The target is deoxynucleoside kinase from Myxococcia.

Target sequence: MTSNSMDKIFIGISGLIGAGKSTLAKTLGEHLGLDVYYEPVEDNEYLSDFYLDIKRYSFPMQIYLLNRRFHQHQTIIWHGKGGVQDRTIYEDTVFARMLMNSGLMDPRDYRTYVNLFENMSNFMCKPNVIIYLDVKPSISLERINMRSRDIESGITLEYLEKLYEEYELFIKDISKLIPVIRVDWDTFRDVEDVARAIEEEYLNASFLRQVVKW

Starting minibinder: GKMEKLKKVIERLKKEYNAKRYVPARLEEDKFAVVLLTKDYRVLLILFDAKTGELKRVTKKEVWENFDKPIPEPLFHYVGDLEEYAYRKREEQQ

Modelled complex:
């Protein structure tokens, strides 16, 4: 095998807004020699309309994002080189549920979205491991504010606490299907240490469906 | 209507600020925010008053001081992803 024992691994990175997912995705990809698949921000066709009429565009936007994420999974399969994905397709369902609960997505549309996601998930390439960046909501808020995100200035601690609880439920559920490494990210860690934790769990444990704290 | 005025304003703002991307948001019935991503990867915020035609470049502090919860909480991160993208691109351009 190559000197990089993880040379075809598919790694998903999950965590709160402001946790530093994109930075870790970049550095981990560089360290492991893996392609990085970022959130498709610049090309999101619905951002020009979405905040003008959220109810009207909530469902099409979620379908657009689901399709783009599924395409990333297909690309990883077809290239056969693994990759590091910044934000997983699985956590997109969290945001769809929050839209529905806020009255911003029709419950019938939400059910259709979930059914489509479930049907598609039977045929997608799954990450070999999810790295969950566990950050306290208060620290996440500090990081958001330090990066001078003008629009995100309206994010409250209360919202981040709700989102954190949704992420905890999501991690509990997804760990039944995909190995999860929970990393205490209240303090940033060196990419070498994260890569070592992945290697230890990927190579030595044969990955049982469980959350591994690191 | 107000949307046609907004579209015309956006085209003007894109030219004025050399913007490659825009994200408009309704803050109130006649008041809009337009987030602009410039070609040199800066994120700018413009307020547009559709009643008066006034345009004003503002900070996010100014928006929060003048509007209560201008953007629904569950969706803040999509625009935040744009800001994070811009930050990453500026670092690449050293």
């Amino acid at each position: 095998m190559t000197s990089n024992s993880m040379d075809k691994i598919f790694i998903g990175i999950s965590g709160l807004i402001g946790a530093g997912k994109s930075t870790l995705a970049k550095t981990l990809g560089e360290h492991l020699g893996l392609d990085v698949y970022y959130e498709p921000v610049e090309d999101n066709e619905y951002l020009s309309d979405f905040y003008l009429d959220i109810k009207r565009y909530s469902f099409p936007m979620q379908i657009y994002l689901l399709n783009r994420r599924f395409h990333q999974h297909q690309t990883i399969i077809w290239h056969g080189k693994g990759g590091v994905q910044d934000r997983t397709i699985y956590e997109d369902t969290v945001f769809a549920r929050m839209l529905m609960n806020s009255g911003l997505m029709d419950p019938r549309d939400y059910r259709t979205y979930v059914n489509l996601f479930e049907n598609m998930s039977n045929f997608m390439c799954k990450p070999n491991v999810i790295i969950y960046l566990d950050v306290k909501p208060s620290i996440s808020l500090e990081r958001i504010n330090m990066r001078s995100r003008d629009i995100e200035s309206g994010i409250t601690l209360e919202y981040l606490e709700k989102l954190y609880e949704e992420y905890e439920l999501f991690i509990k559920d997804i760990s039944k299907l995909i190995p999860v490494i929970r990393v205490d990210w209240d303090t940033f860690r060196d990419v070498e240490d994260v890569a070592r934790a992945i290697e230890e769990e990927y190579l030595n444990a044969s990955f049982l469906r469980q959350v591994v704290k690191w | 209507g107000k949307m046609e005025k907004l579209k015309k304003v956006i085209e003007r703002l894109k030219k004025e600020y050399n913007a490659k991307r825009y994200v408009p948001a309704r803050l109130e019935e006649d008041k809009f925010a337009v987030v602009l991503l410039t070609k040199d990867y800066r994120v700018l915020l413009i307020l547009f008053d559709a009643k008066t035609g006034e345009l004003k470049r503002v900070t996010k502090k100014e928006v929060w001081e003048n509007f209560d919860k201008p953007i629904p909480e569950p969706l803040f991160h999509y625009v935040g992803d744009l800001e994070e993208y811009a930050y990453r691109k500026r670092e690449e351009q050293q």

Every structure and every effect on binding described here is computed, with no laboratory measurement behind it.

Step 1. What do I71M/E84N, both in the binder's third helix, do to the starting design?

Prediction: The variant ranks about the same, so the starting design remains the current lead. Methionine loses I71's contact with target Y51, while N84, like the glutamate before it, only grazes target S22. The pose shifts and the backbone of binder P74 hydrogen-bonds to target Y51, perhaps offsetting the loss.

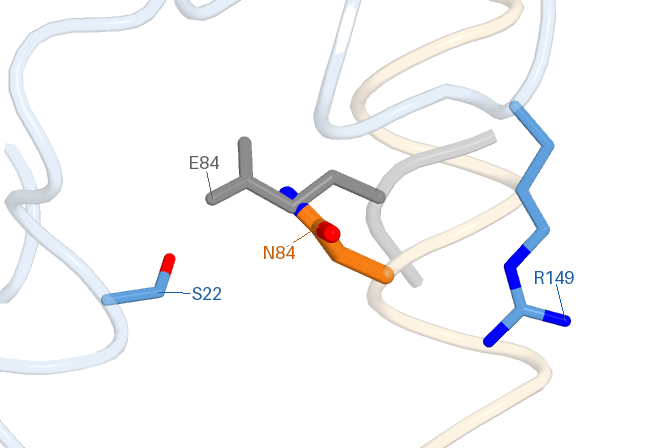
E84N near target S22 and R149, with the old side chain gray, the new one orange and target residues blue. Only one of the repeated predictions is pictured each time, with dashes for its possible hydrogen bonds; the text follows the consensus of the predictions, so the two can differ.

Step 2. How does the design fare with V79A/Y85E, in the same helix?

Prediction: It ranks worse, and neither substitution is kept. In the lead, V79 rests against target Y51, and Y85 lies on target V41 and E42, hydrogen-bonding to the latter. Both substitutions remove nonpolar surface, but the variant cannot be placed reliably, leaving the cause open.

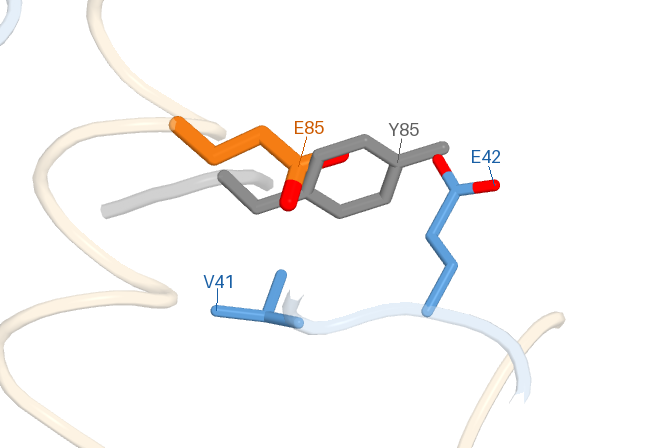
Y85E beside target V41 and E42.

Step 3. What about R26V/E84Q, in the first strand and third helix?

Prediction: The ranking hardly moves, and the lead stays. V26 preserves the backbone hydrogen bond to target Y51, which needs no particular side chain, and adds contact with target L52. Q84 merely brushes target S22 and R147, suggesting that its position contributes little in this pose.

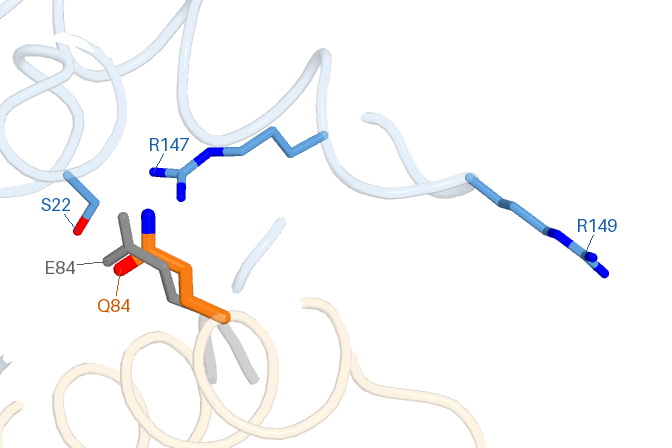
E84Q with target S22, R147 and R149.

Step 4. What happens with W64N/V79F, which removes an aromatic side chain from the second helix and adds one to the third?

Prediction: This pair ranks about level with the lead and is not adopted. N64 gives up the tryptophan's contact with target G154, and F79 meets target I151 where valine met Y51. A new hydrogen bond from binder E73 to target S102 may help compensate.

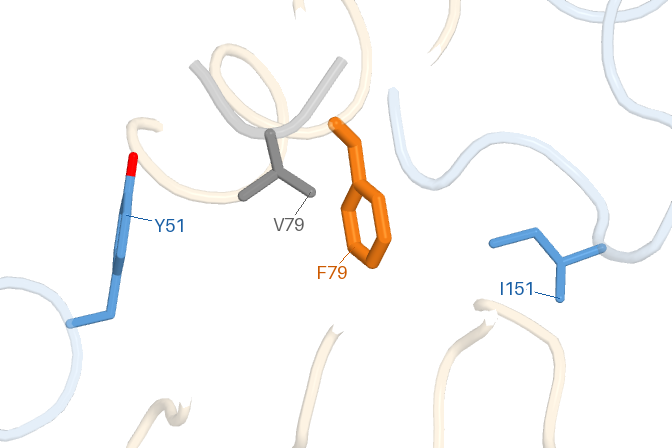
V79F with target Y51 and I151.

Step 5. Where does L75Q/E92Q, placing two glutamines in the third helix, land?

Prediction: It ranks far lower and is dropped. The lead's L75 nestles against target F50, Y51 and I54, whereas E92 has no lasting partner. The variant has no dependable pose, but a polar amide facing that hydrophobic patch is the likelier problem.

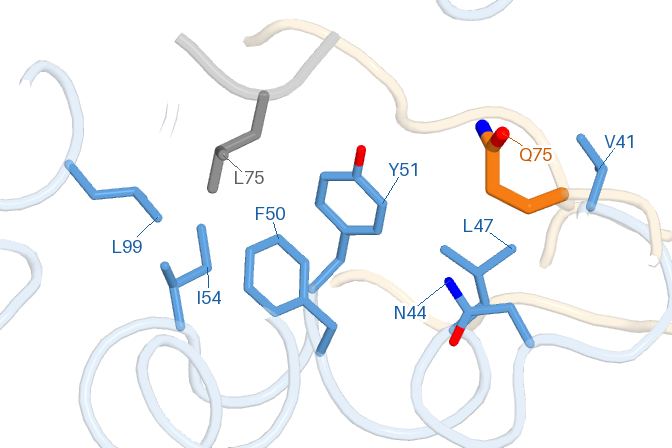
L75Q laid onto the lead's pose, near target L47, F50, Y51, I54 and L99.

Step 6. And L75Q/Y87L, with the second substitution elsewhere in that helix?

Prediction: The design again ranks far worse, leaving the lead in place. Besides the leucine, it loses the ring that lies against target R147. Its new contacts are uncertain, though the shared L75Q points toward the hydrophobic patch.

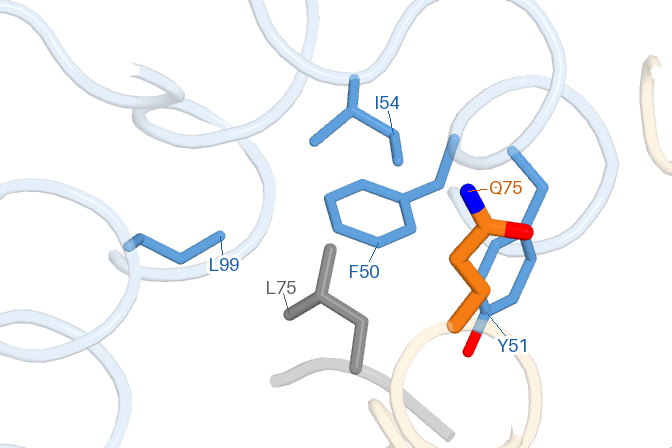
L75Q overlaid on the lead's pose, with target F50, Y51, I54 and L99.

Step 7. How does F32Q/L75F, in the second strand and third helix, compare?

Prediction: It ranks far lower and is discarded. No trustworthy pose emerges. F75 is still hydrophobic, but its rigid ring may not fit where leucine did. Meanwhile, F32Q removes the ring touching target L52, so either substitution could be responsible.

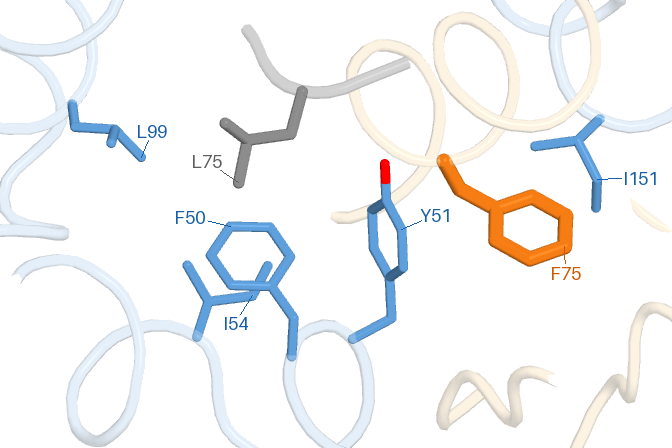
L75F laid onto the lead's pose, among target F50, Y51, I54, L99 and I151.

Step 8. What comes of L75E/E84Q, which moves a negative charge along the third helix?

Prediction: The result ranks far worse, and the lead holds. The variant's placement is unresolved, but E84Q was tolerated in step 3, making L75E the main suspect. Burying a carboxylate against target F50, Y51 and I54 would mean shedding water with no opposite charge to compensate.

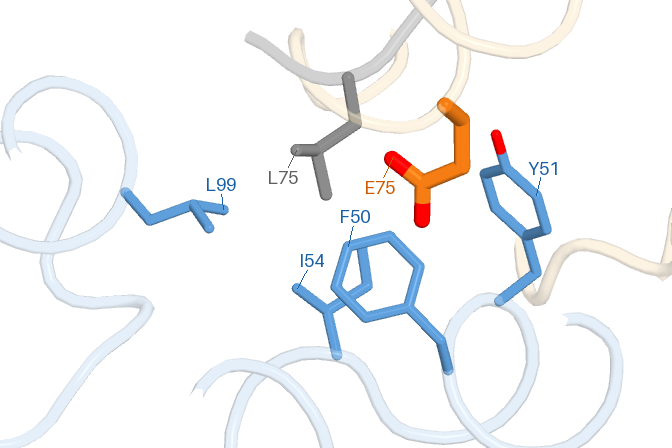
L75E with target F50, Y51, I54 and L99.

Step 9. What is the effect of K60E/L75Q, spanning the second and third helices?

Prediction: This pair also ranks far lower and is set aside. K60E reverses a charge beside target S153, although no reliable pose shows the consequences. Every variant replacing binder L75 has fallen sharply, which implicates the leucine even though it never changes alone.

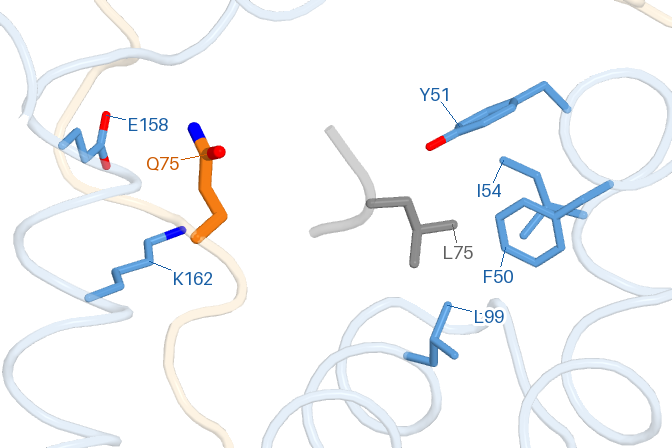
L75Q superimposed on the lead's pose, with target residues including F50, Y51 and I54.

Step 10. What do the larger side chains of M3Y/V23L do in the first helix and first strand?

Prediction: The ranking is essentially unchanged, as is the lead. Y3 settles against target L52, which methionine only skimmed, and L23 adds target S48 to its contacts with L47 and Y51. However, the pose shifts and binder L6 leaves target L52, so gains and losses may cancel.

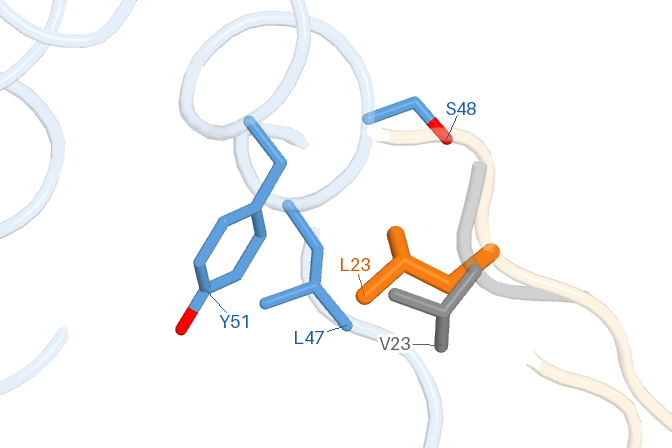
V23L beside target L47, S48 and Y51.

Step 11. How do the neighboring third-helix substitutions L82Y/E83R play out?

Prediction: Together they rank far worse and are not retained. In the lead, L82 sits against target V41, and E83 lies at the edge of target S148 and I151. Extra bulk or the reversed charge could disturb the helix's seating, but the variant's pose is too uncertain to tell.

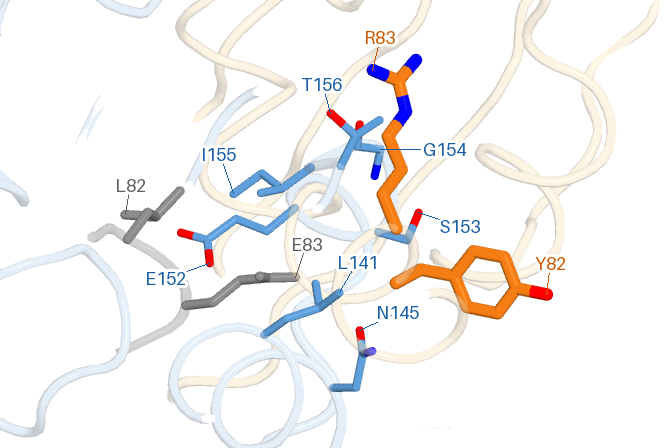
L82Y/E83R laid onto the lead's pose, near target L141, N145 and E152 through T156.

Step 12. What follows from Y85E/Y87F, which replaces two third-helix tyrosines?

Prediction: The variant ranks better and becomes the current lead. Both positions actually loosen their contacts: E85 loses target E42 and only grazes V41, while F87 just brushes target R147. The pose shifts, bringing binder W64 against target T156 and binder K69 into a salt bridge with target E158. The gain may come from this reseating. Y85E also appeared in step 2, so it is no guarantee of improvement.

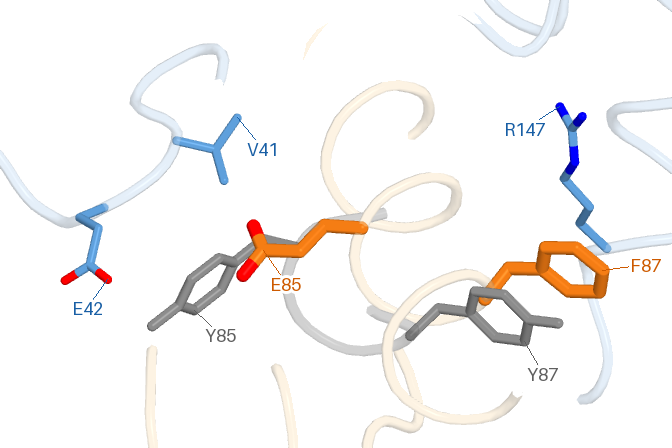
Y85E/Y87F with target V41, E42 and R147.

Step 13. How does the new lead respond to G80Y/E84T in its third helix?

Prediction: The variant ranks far lower and is dropped. In the lead, E84 now hydrogen-bonds to the backbone of target G18 and A19 and forms a salt bridge with target R147, which threonine cannot do. Tyrosine may also crowd the spot where binder G80 approaches target I17. Without a credible pose, both explanations remain possible.

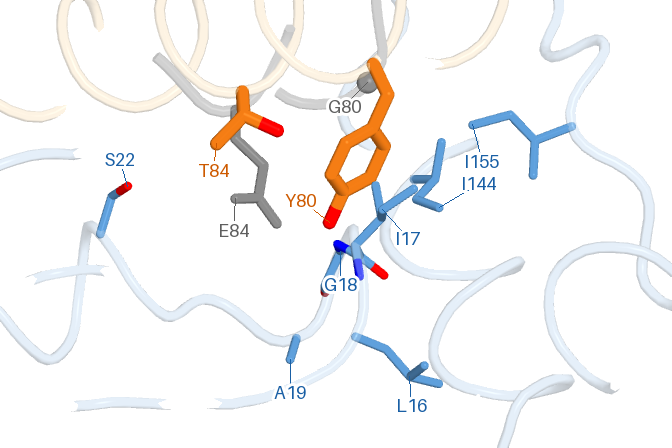
G80Y/E84T overlaid on the lead's pose, near target I17, G18, A19 and S22.

Step 14. What if E73F/E83Y swaps two acids in that helix for aromatic rings?

Prediction: It ranks far worse, so both glutamates stay. Binder E73 lies against target Y159 and pairs with target K162, while binder E83 scarcely reaches target S148. Losing the salt bridge is a plausible cause, though the new rings cannot be located with confidence.

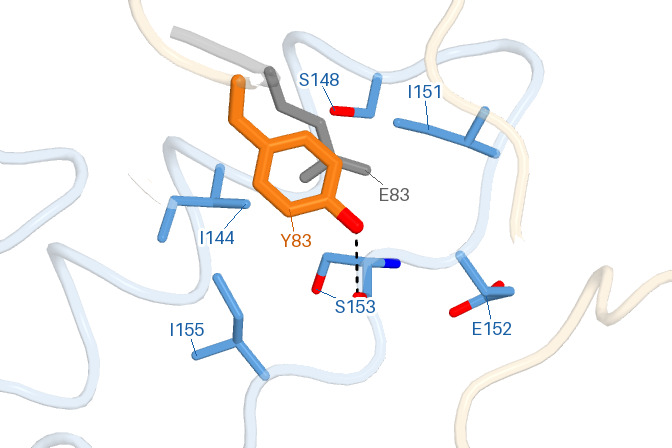
E83Y near target I144, S148, I151 and S153.

Step 15. Where does H77W/E84D, enlarging one third-helix residue and shortening another, leave the design?

Prediction: It ranks higher, and both substitutions carry forward. W77 keeps histidine's contacts with target I17, F95 and L163, and its larger ring may fill that hydrophobic pocket more fully, despite losing the side-chain hydrogen bond to target Y159. D84 retains the salt bridge to target R147 but loses the bonds to the G18 and A19 backbone. Binder K61 and W64 also gain contacts along the target loop at G154 and I155. Neither substitution can claim sole credit.

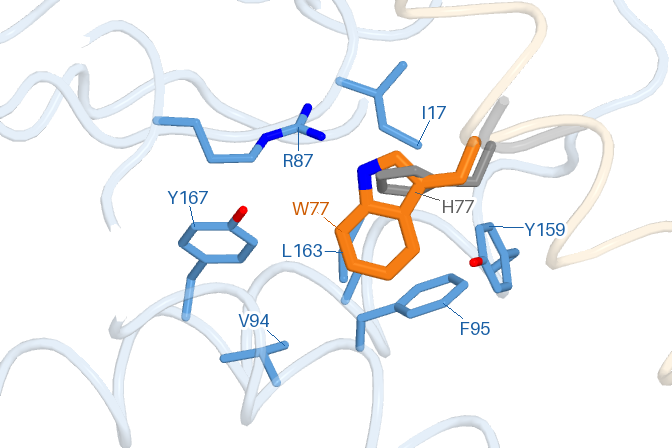
H77W among target I17, V94, F95, Y159 and L163.

Step 16. What does K60L/D81E, in the second and third helices, bring?

Prediction: This pair ranks better and takes over as the current lead. Where lysine touched only target S153, L60 lies along S153, G154 and I155. The backbones of binder L60 and K61 now hydrogen-bond to those of target S153 and G154, respectively. The longer E81 keeps the salt bridge to target R87 and also rests against it. A snugger fit at either site could explain the gain.

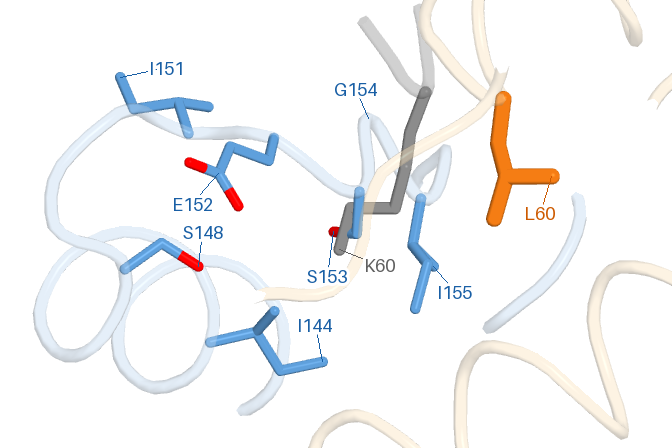
K60L beside target I151 through I155.

Step 17. What happens when L60E/E81T changes those same positions?

Prediction: The design ranks far lower, and the lead stands. T81 touches target V41 but forfeits the salt bridge to target R87. E60 still meets the target loop, though its backbone pairing moves to E152, and binder K61 and W64 lose target T156 and E158, respectively. The missing charge pair, an acid beside an already acidic loop, or both may be to blame.

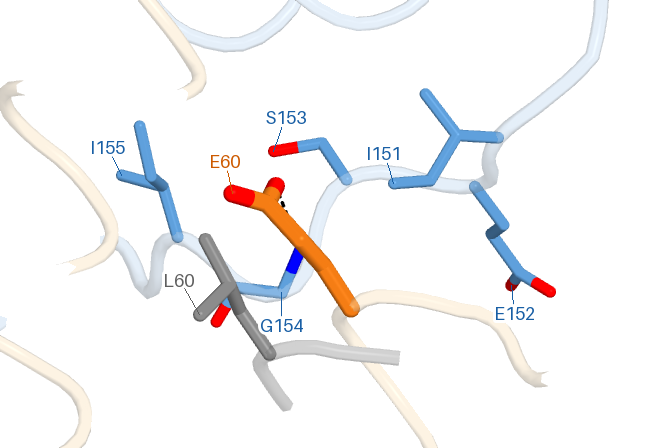
L60E beside target I151 through I155.

The best design overall comes from step 16. It carries K60L/H77W/D81E/E84D/Y85E/Y87F and ranks far better than the start in predicted binding.

Final sequence: GKMEKLKKVIERLKKEYNAKRYVPARLEEDKFAVVLLTKDYRVLLILFDAKTGELKRVTLKEVWENFDKPIPEPLFWYVGELEDEAFRKREEQQ

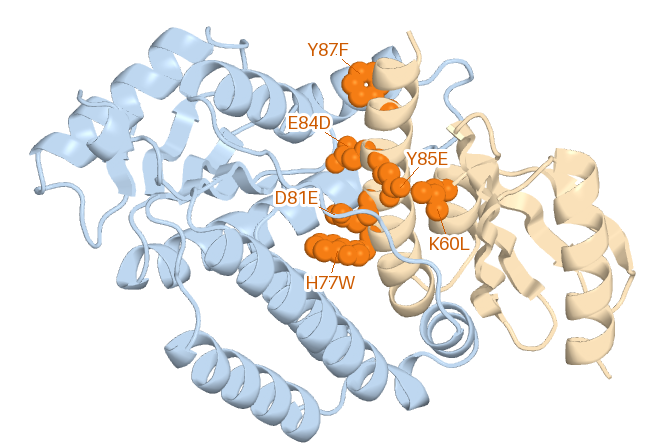
The final complex, with the target pale blue, the binder pale orange and side chains that differ from the start as orange spheres.

So what does this target want? The predictions favor a third helix that presents hydrophobic side chains to the target's nonpolar patches: leucine at binder position 75 against target Y51, and a large aromatic at 77 against target V94, F95 and L163. Binder P74, F76, Y78 and L82 extend that surface in the final model, while V23 through R26 and F32 cover the target helix around Y51 and L52.

Around this core, they favor acids that reach the target's basic residues: binder E73 with target K162, E81 with target R87, and D84 with target K21 and R147. The target loop from S153 to T156 appears to suit a nonpolar side chain at binder position 60, supported by backbone pairing.

They disfavor designs that put polar or charged residues at binder position 75, add bulk at 80, 82 or 83, or remove the acids once their salt bridges have formed. Because the substitutions come in pairs, these preferences are inferences, with the most consistent evidence supporting leucine at position 75.